Researcher: The target is a beta-D-galactosidase from Selenomonadaceae, and our nanobody faces a site made mostly of loops, mixing charged and hydrophobic residues.

The target sequence: MVLGKIKEVSSGFTKFPEAIRKALFFLAEHNFNEMKDGTYPIDGKNSYAILQRYTTRLPESGKPEAHRQYVDIQYMVRGQEELGWCPLNPELIEVAPYDIDKDIVFYERLVPGSSVVLDEGTFAVLYPADVHRPCGSLDGKLAPVTKVVVKIAVDYIK

The starting nanobody: EVQVVESGGGLVQPGGSLRLSCAASGFTLSSSTQSLGWYRQAPGNQHERVAIIFSNGDIKYPDSVKGRFTISRDNAKNTGYLQMNSLKSEDTAVYYCATFKVVSRSYLEEYWGQGTQVTVSS

A model of the two together, with the target as the first chain:
Amino acid sequence: MVLGKIKEVSSGFTKFPEAIRKALFFLAEHNFNEMKDGTYPIDGKNSYAILQRYTTRLPESGKPEAHRQYVDIQYMVRGQEELGWCPLNPELIEVAPYDIDKDIVFYERLVPGSSVVLDEGTFAVLYPADVHRPCGSLDGKLAPVTKVVVKIAVDYIK
Amino acid sequence: EVQVVESGGGLVQPGGSLRLSCAASGFTLSSSTQSLGWYRQAPGNQHERVAIIFSNGDIKYPDSVKGRFTISRDNAKNTGYLQMNSLKSEDTAVYYCATFKVVSRSYLEEYWGQGTQVTVSS
């Protein structure tokens, strides 16, 4: 998992693969507060952005998840949430098997569980080995957020 | 109304058997789209999964119940089952059934019953 601030990407930081860098510039260039929820193309079917607005939920009410075909960039436009995390490991217990059509697997819990706060202007790059539990409330306070999730096909990153 | 309801709990002596049922209503319990799990919770403990049958047909049990518990389902009756044999006092708990369906790239649909008490005591 790689955490960063979107405003620091525009300073010419070049350590990300091209596909990730292109997606981060797309995030920096748009005013998502003025855009409607929906899916926006970045580079055909290889990368796209999903703009969504929702209310956070208690962290323990969600199931951790992972993806195999896509990398996530989760970017907080407005508000904040807890993002639970652990590395993919053999102690994880699937609650639903990998769904190839939706590119998702769900687990009972994080093992071991860590968390970070995703606040305004913060992004997280989540690779297939990054098990994550998004949408978590902070201090039991359910609150509205505006978040963009970029999907980048793993094969496109090569 | 969409729900799952457990039945078949009760008081049983050590070494005895019970069969729990999980009746689904308001939706179709289908082996191709739904996973079905049984969980238990004793007082002061976190819940423990004791059986699951995944939508792909795979079945898992923890070592604590393997060989004693058998999960199954009958799609025609829209009902899941947990056969519990060779019961021990440590199996005393409230037993819950749950169903799981992957709906989207970030949403797991879950239905949980209210639970049925199983007490293993001489």

Modeller: All structures and binding effects here are predicted by computation, not measured. Numbering runs sequentially along each chain, without an antibody scheme. Residues are the nanobody's unless marked as the target's, and the parent sequence is the best design so far.

Researcher: What about serine 35 to threonine with leucine 108 to tyrosine?

Modeller: Ser35 in CDR1 grazes target Val95 and Pro97; Leu108 in CDR3 rests against target Lys63 and Phe106. Computed binding goes down sharply, with no reliable pose. Tyrosine may be too bulky, though either swap could contribute.

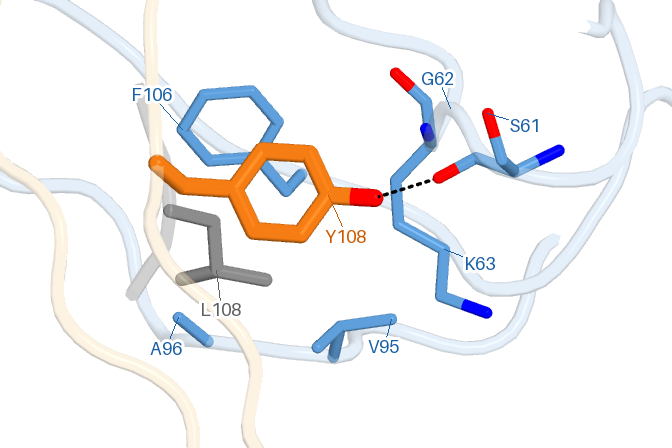
Leucine 108 (old, gray) to tyrosine (new, orange), with target residues including Lys63 and Phe106 in blue. The close-ups each come from a single predicted structure, whose polar contacts are dashed; the text goes by what most predictions agree on, which may be fewer bonds.

Researcher: And asparagine 56 to valine with phenylalanine 100 to leucine?

Modeller: Asn56 in CDR2 brushes target Pro97, and Phe100 in CDR3 lies against target Val95. The mutant underperforms badly in silico and cannot be placed confidently. Losing the ring's hydrophobic surface is one possible cause.

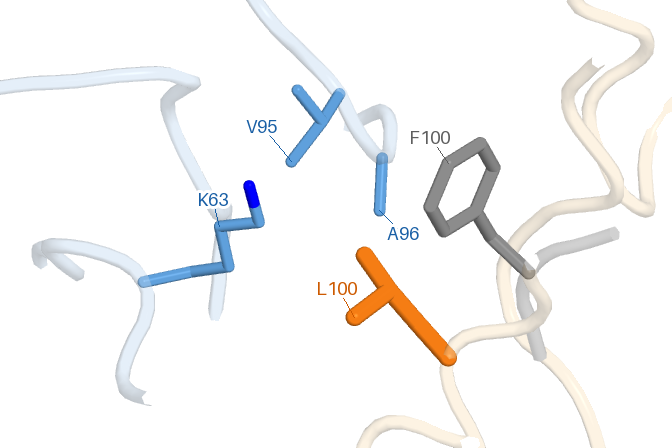
Phenylalanine 100 to leucine, near target Lys63 and Val95.

Researcher: What does phenylalanine 54 to tyrosine do?

Modeller: This CDR2 ring contacts target Glu94, Val95 and Pro97. Computed binding goes up, making this the parent sequence. Tyrosine keeps those contacts and adds a hydrogen bond to the backbone of target Glu94, the likely source of the gain.

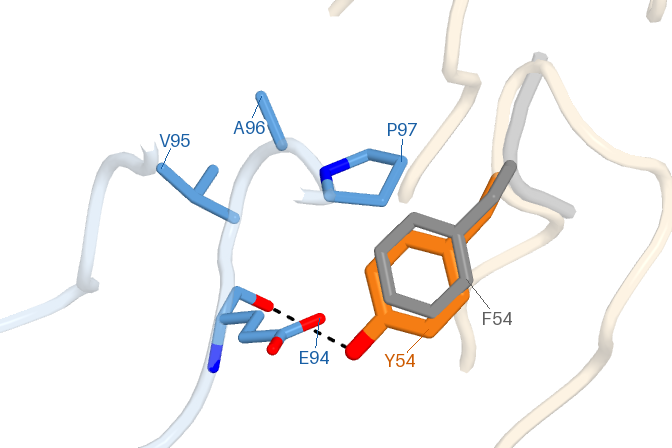
Phenylalanine 54 to tyrosine, beside target Glu94 through Pro97.

Researcher: Lysine 101 to arginine with tyrosine 107 to glycine?

Modeller: In CDR3, Lys101 has no lasting target contact and Tyr107 skims target Phe106. The mutant outperforms the parent sequence in silico, and both swaps carry forward. Their contacts are essentially unchanged, leaving the gain unexplained.

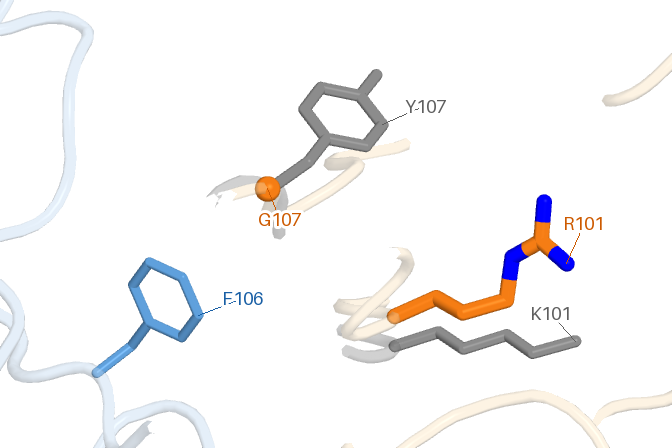
Lysine 101 to arginine and tyrosine 107 to glycine, with target Phe106.

Researcher: How about phenylalanine 100 to leucine with glycine 107 to methionine?

Modeller: Phe100 now meets target Lys63 and Val95, while Gly107 grazes target Phe106. Computed binding goes far down, and no dependable pose emerges. Leucine 100 is shared with an earlier loss, which casts suspicion on it.

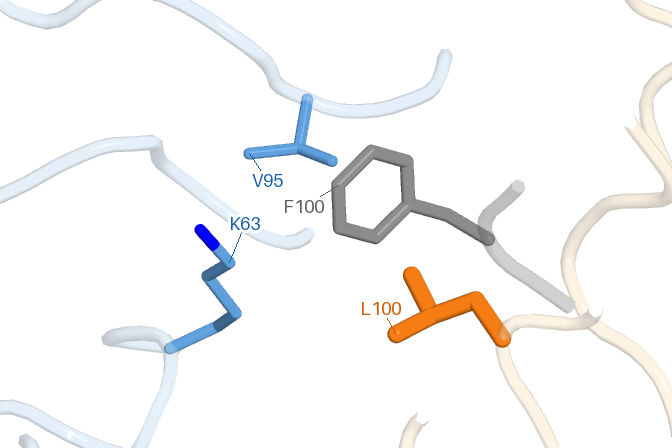
Phenylalanine 100 to leucine, beside target Lys63 and Val95.

Researcher: And phenylalanine 100 to methionine with valine 102 to phenylalanine?

Modeller: Phe100 has those same partners, and Val102 in CDR3 sits against target Lys102 and Phe106. In silico, this underperforms severely, with no trustworthy placement. Flexible methionine may replace a flat ring poorly, or phenylalanine may crowd position 102.

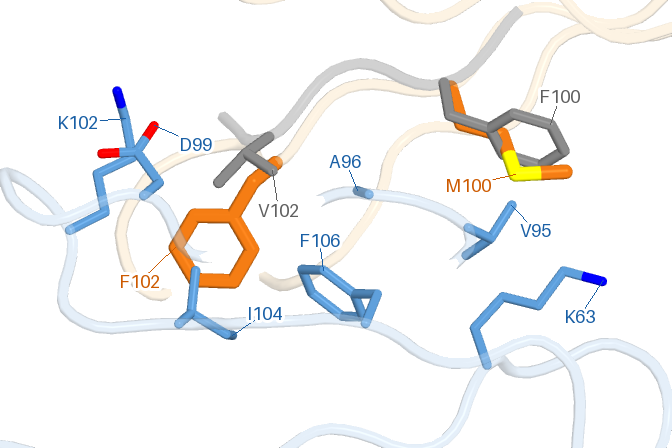
Phenylalanine 100 to methionine and valine 102 to phenylalanine, overlaid on the parent sequence's pose near target Val95, Lys102 and Phe106.

Researcher: Threonine 33 to serine?

Modeller: Thr33 in CDR1 has no regular target partner. Computed binding holds about level, so the parent sequence stays. Serine has no partner either, suggesting the methyl group matters little.

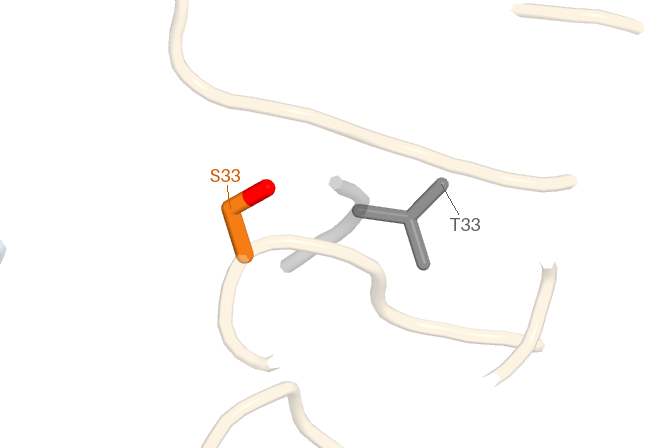
Threonine 33 to serine, with no target residue close enough to draw.

Researcher: What about serine 35 to threonine alone?

Modeller: Ser35 now hydrogen-bonds to the backbone of target Val95. Computed binding goes down. Threonine keeps the bond and presses against that valine, but framework Arg49 loses its hydrogen bond to the backbone of target Glu94. The added methyl may shift the fit.

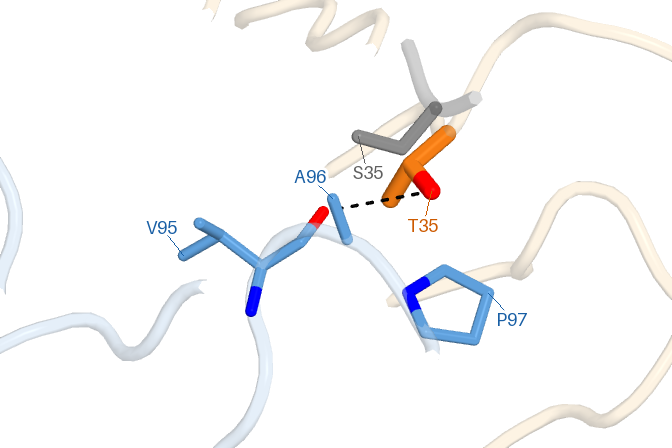
Serine 35 to threonine, near target Val95, Ala96 and Pro97.

Researcher: Valine 103 to isoleucine with glutamate 110 to arginine?

Modeller: In CDR3, Val103 brushes target Lys102 and Glu110 lies against target Lys63. The mutant heavily underperforms in silico, and its pose is uncertain. Reversing a negative charge beside lysine plausibly causes repulsion, although that swap isn't isolated.

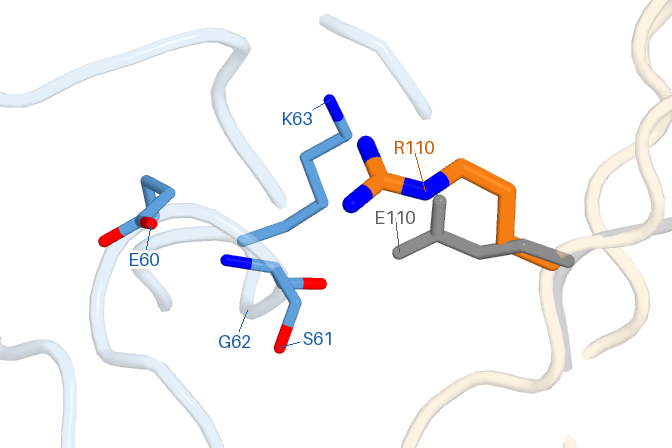
Glutamate 110 to arginine, overlaid on the parent sequence's pose near target Glu60 through Lys63.

Researcher: What happens with isoleucine 52 to lysine?

Modeller: Ile52 in CDR2 contacts target Val95. Computed binding goes down steeply. Lysine forms a salt bridge with target Glu108, but framework Tyr39 stops packing against that glutamate and Arg49 loses its backbone hydrogen bond. The new charge seems to disturb an existing polar network while sacrificing hydrophobic contact.

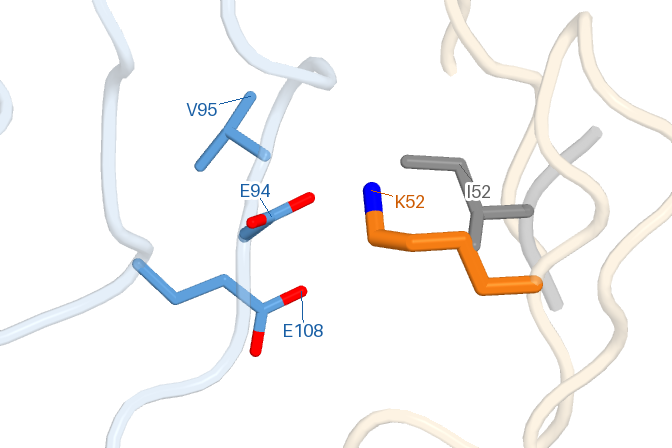
Isoleucine 52 to lysine, with target Glu94, Val95 and Glu108.

Researcher: And valine 103 to threonine with serine 104 to isoleucine?

Modeller: Both CDR3 residues lightly touch target Lys102. This underperforms by a wide margin in silico. The replacements still graze it, but Arg105 loses its packing there and Ser35 its hydrogen bond. The loop may shift; the local contacts explain little.

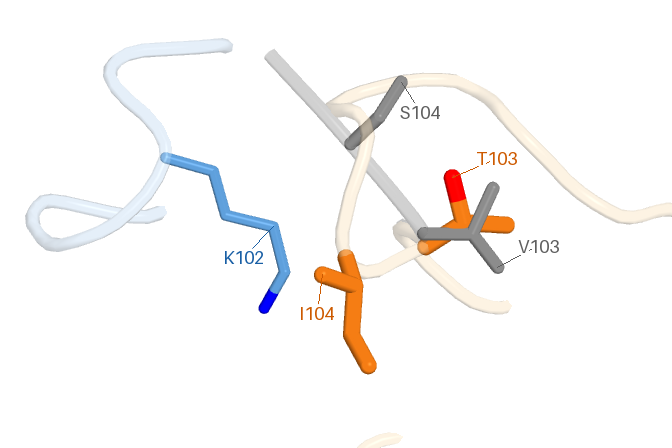
Valine 103 to threonine and serine 104 to isoleucine, near target Lys102.

Researcher: Threonine 33 to serine with serine 106 to aspartate?

Modeller: Thr33 lacks a partner, and Ser106 in CDR3 skims target Glu65, Ile104 and Phe106. Computed binding is about unchanged, and neither swap is kept. Aspartate adds only a faint contact with target Gln52, so its charge may be too peripheral to matter.

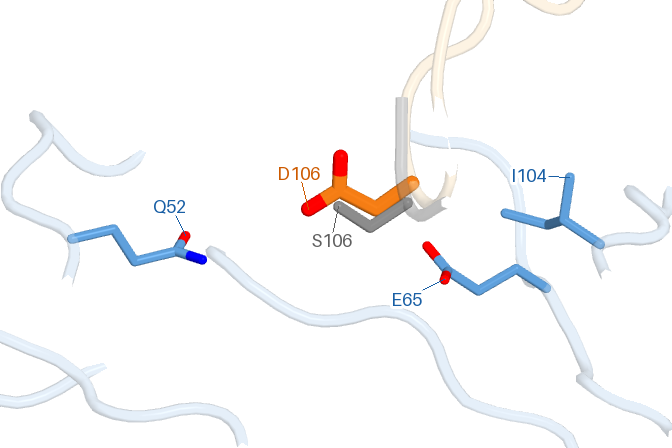
Serine 106 to aspartate, with target Gln52, Glu65 and Ile104.

Researcher: What about tyrosine 54 to phenylalanine?

Modeller: Tyr54 bonds to the backbone of target Glu94 and leans on target Pro97. The reversal underperforms in silico. Phenylalanine lies along target Glu94 through Pro97 but cannot make the hydrogen bond, which supports a role for the hydroxyl.

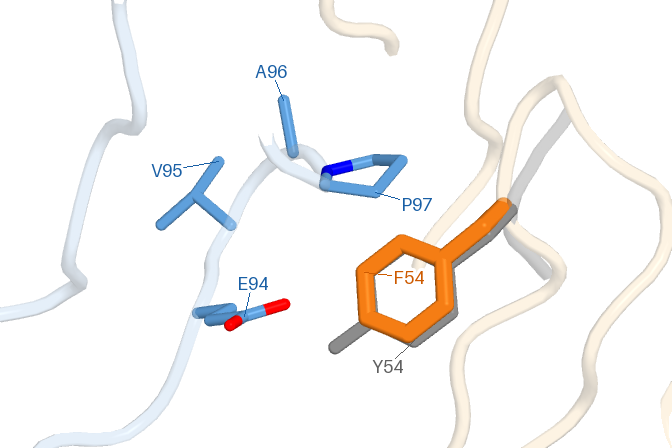
Tyrosine 54 to phenylalanine, beside target Glu94 through Pro97.

Researcher: Isoleucine 52 to tyrosine with tyrosine 54 to leucine?

Modeller: Ile52 meets target Val95, and Tyr54 engages target Glu94 and Pro97. Computed binding goes down greatly. Tyr52 contacts target Ile93 instead, while Leu54 merely grazes target Pro90, Leu92 and Glu94. Relocating the ring apparently displaces CDR2.

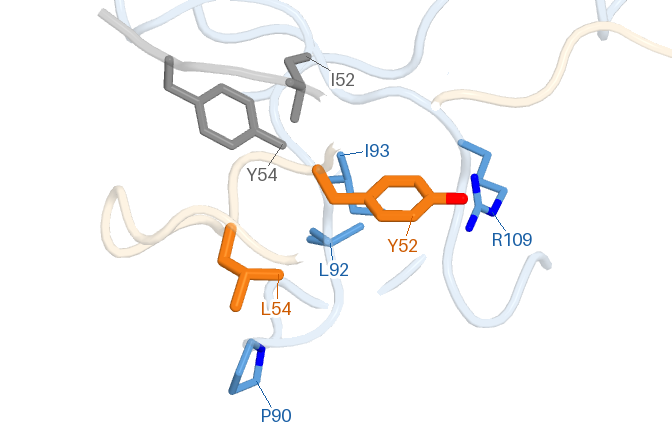
Isoleucine 52 to tyrosine and tyrosine 54 to leucine, with the old binder overlaid on the new pose near target Pro90, Leu92 and Ile93.

Researcher: How about serine 55 to asparagine with valine 102 to threonine?

Modeller: Ser55 in CDR2 has no consistent contact; Val102 rests against target Lys102 and Phe106. The mutant outperforms in silico and becomes the parent sequence. Threonine, shaped like valine, keeps both contacts, Asn55 brushes target Pro97, and Arg105 gains a hydrogen bond to target Tyr48. That bond may help, but neither swap can be credited alone.

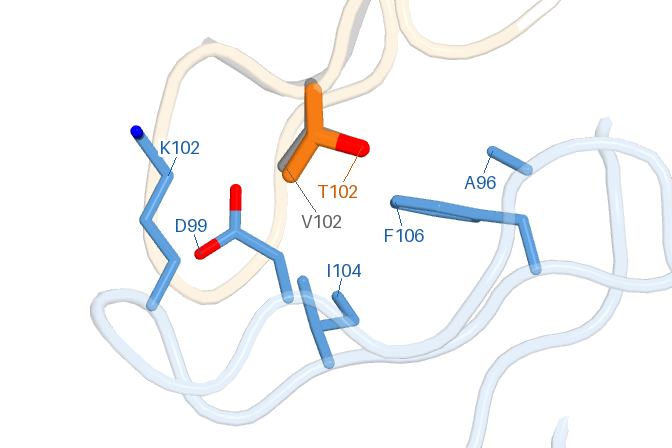
Valine 102 to threonine, near target Asp99, Lys102 and Phe106.

Researcher: Glutamine 34 to tyrosine with leucine 108 to tyrosine?

Modeller: Gln34 in CDR1 touches target Ala96, and Leu108 contacts target Lys63 and Phe106. Computed binding goes down markedly, without a reliable pose. Either ring could crowd the interface, though tyrosine 108 again accompanies a large loss.

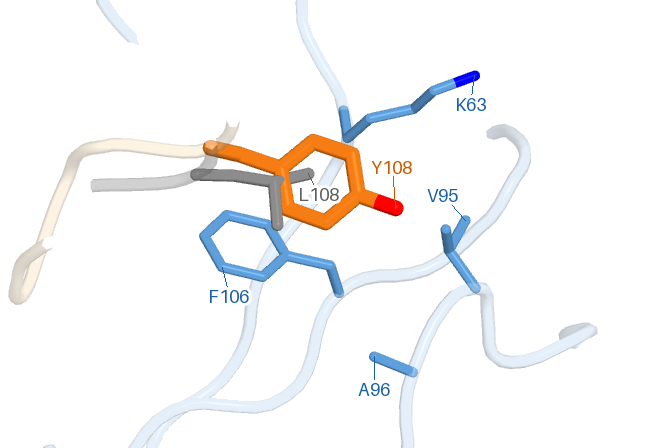
Leucine 108 to tyrosine, beside target Lys63 and Phe106.

Researcher: And leucine 108 to glutamine?

Modeller: Leu108 still lies against target Lys63 and Phe106. The mutant underperforms in silico. Glutamine keeps both partners, reaches target Gly62 and hydrogen-bonds to the backbone of target Lys63, while Glu110 loses its packing on that lysine. Burying a polar amide may cost more than the bond returns.

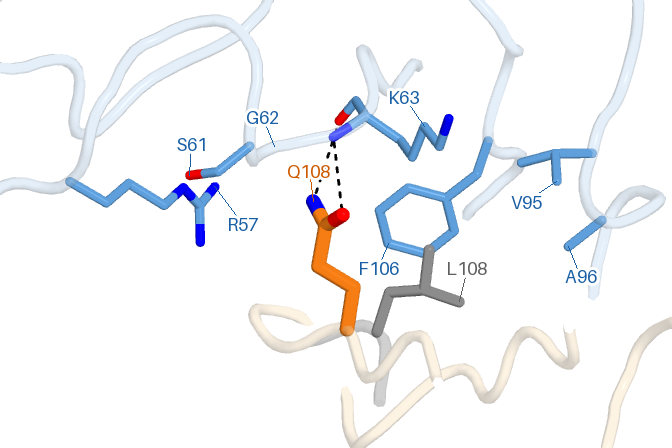
Leucine 108 to glutamine, near target Gly62, Lys63 and Phe106.

Researcher: Which design is best overall?

Modeller: The one combining phenylalanine 54 to tyrosine, serine 55 to asparagine, lysine 101 to arginine, valine 102 to threonine and tyrosine 107 to glycine. It far outperforms the start in silico, with a confidently predicted interface.

Its sequence: EVQVVESGGGLVQPGGSLRLSCAASGFTLSSSTQSLGWYRQAPGNQHERVAIIYNNGDIKYPDSVKGRFTISRDNAKNTGYLQMNSLKSEDTAVYYCATFRTVSRSGLEEYWGQGTQVTVSS

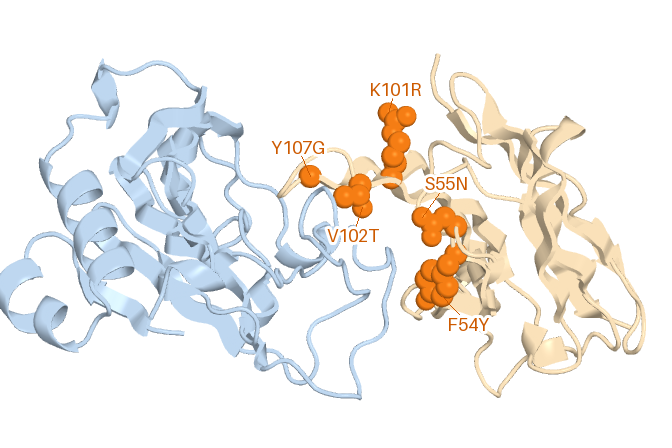
The final complex, with the target pale blue, the binder pale orange and changed side chains as orange spheres.

Researcher: So what does this target want from a binder?

Modeller: Along target Glu94 through Pro97, the predictions favor backbone hydrogen bonds and snug packing: tyrosine at 54, a small serine at 35, hydrophobic isoleucine at 52 and probably phenylalanine at 100. Framework Tyr39 and Arg49 hold target Glu108, though neither is varied.

Around target Lys63, Lys102 and Phe106, they favor leucine at 108, a compact branched residue at 102 and probably glutamate at 110, with Arg105 reaching target Tyr48. They disfavor lysine at 52, threonine at 35 and glutamine at 108, even though each adds a contact. Paired swaps also caution against rings at 102 or 108 and a positive charge at 110.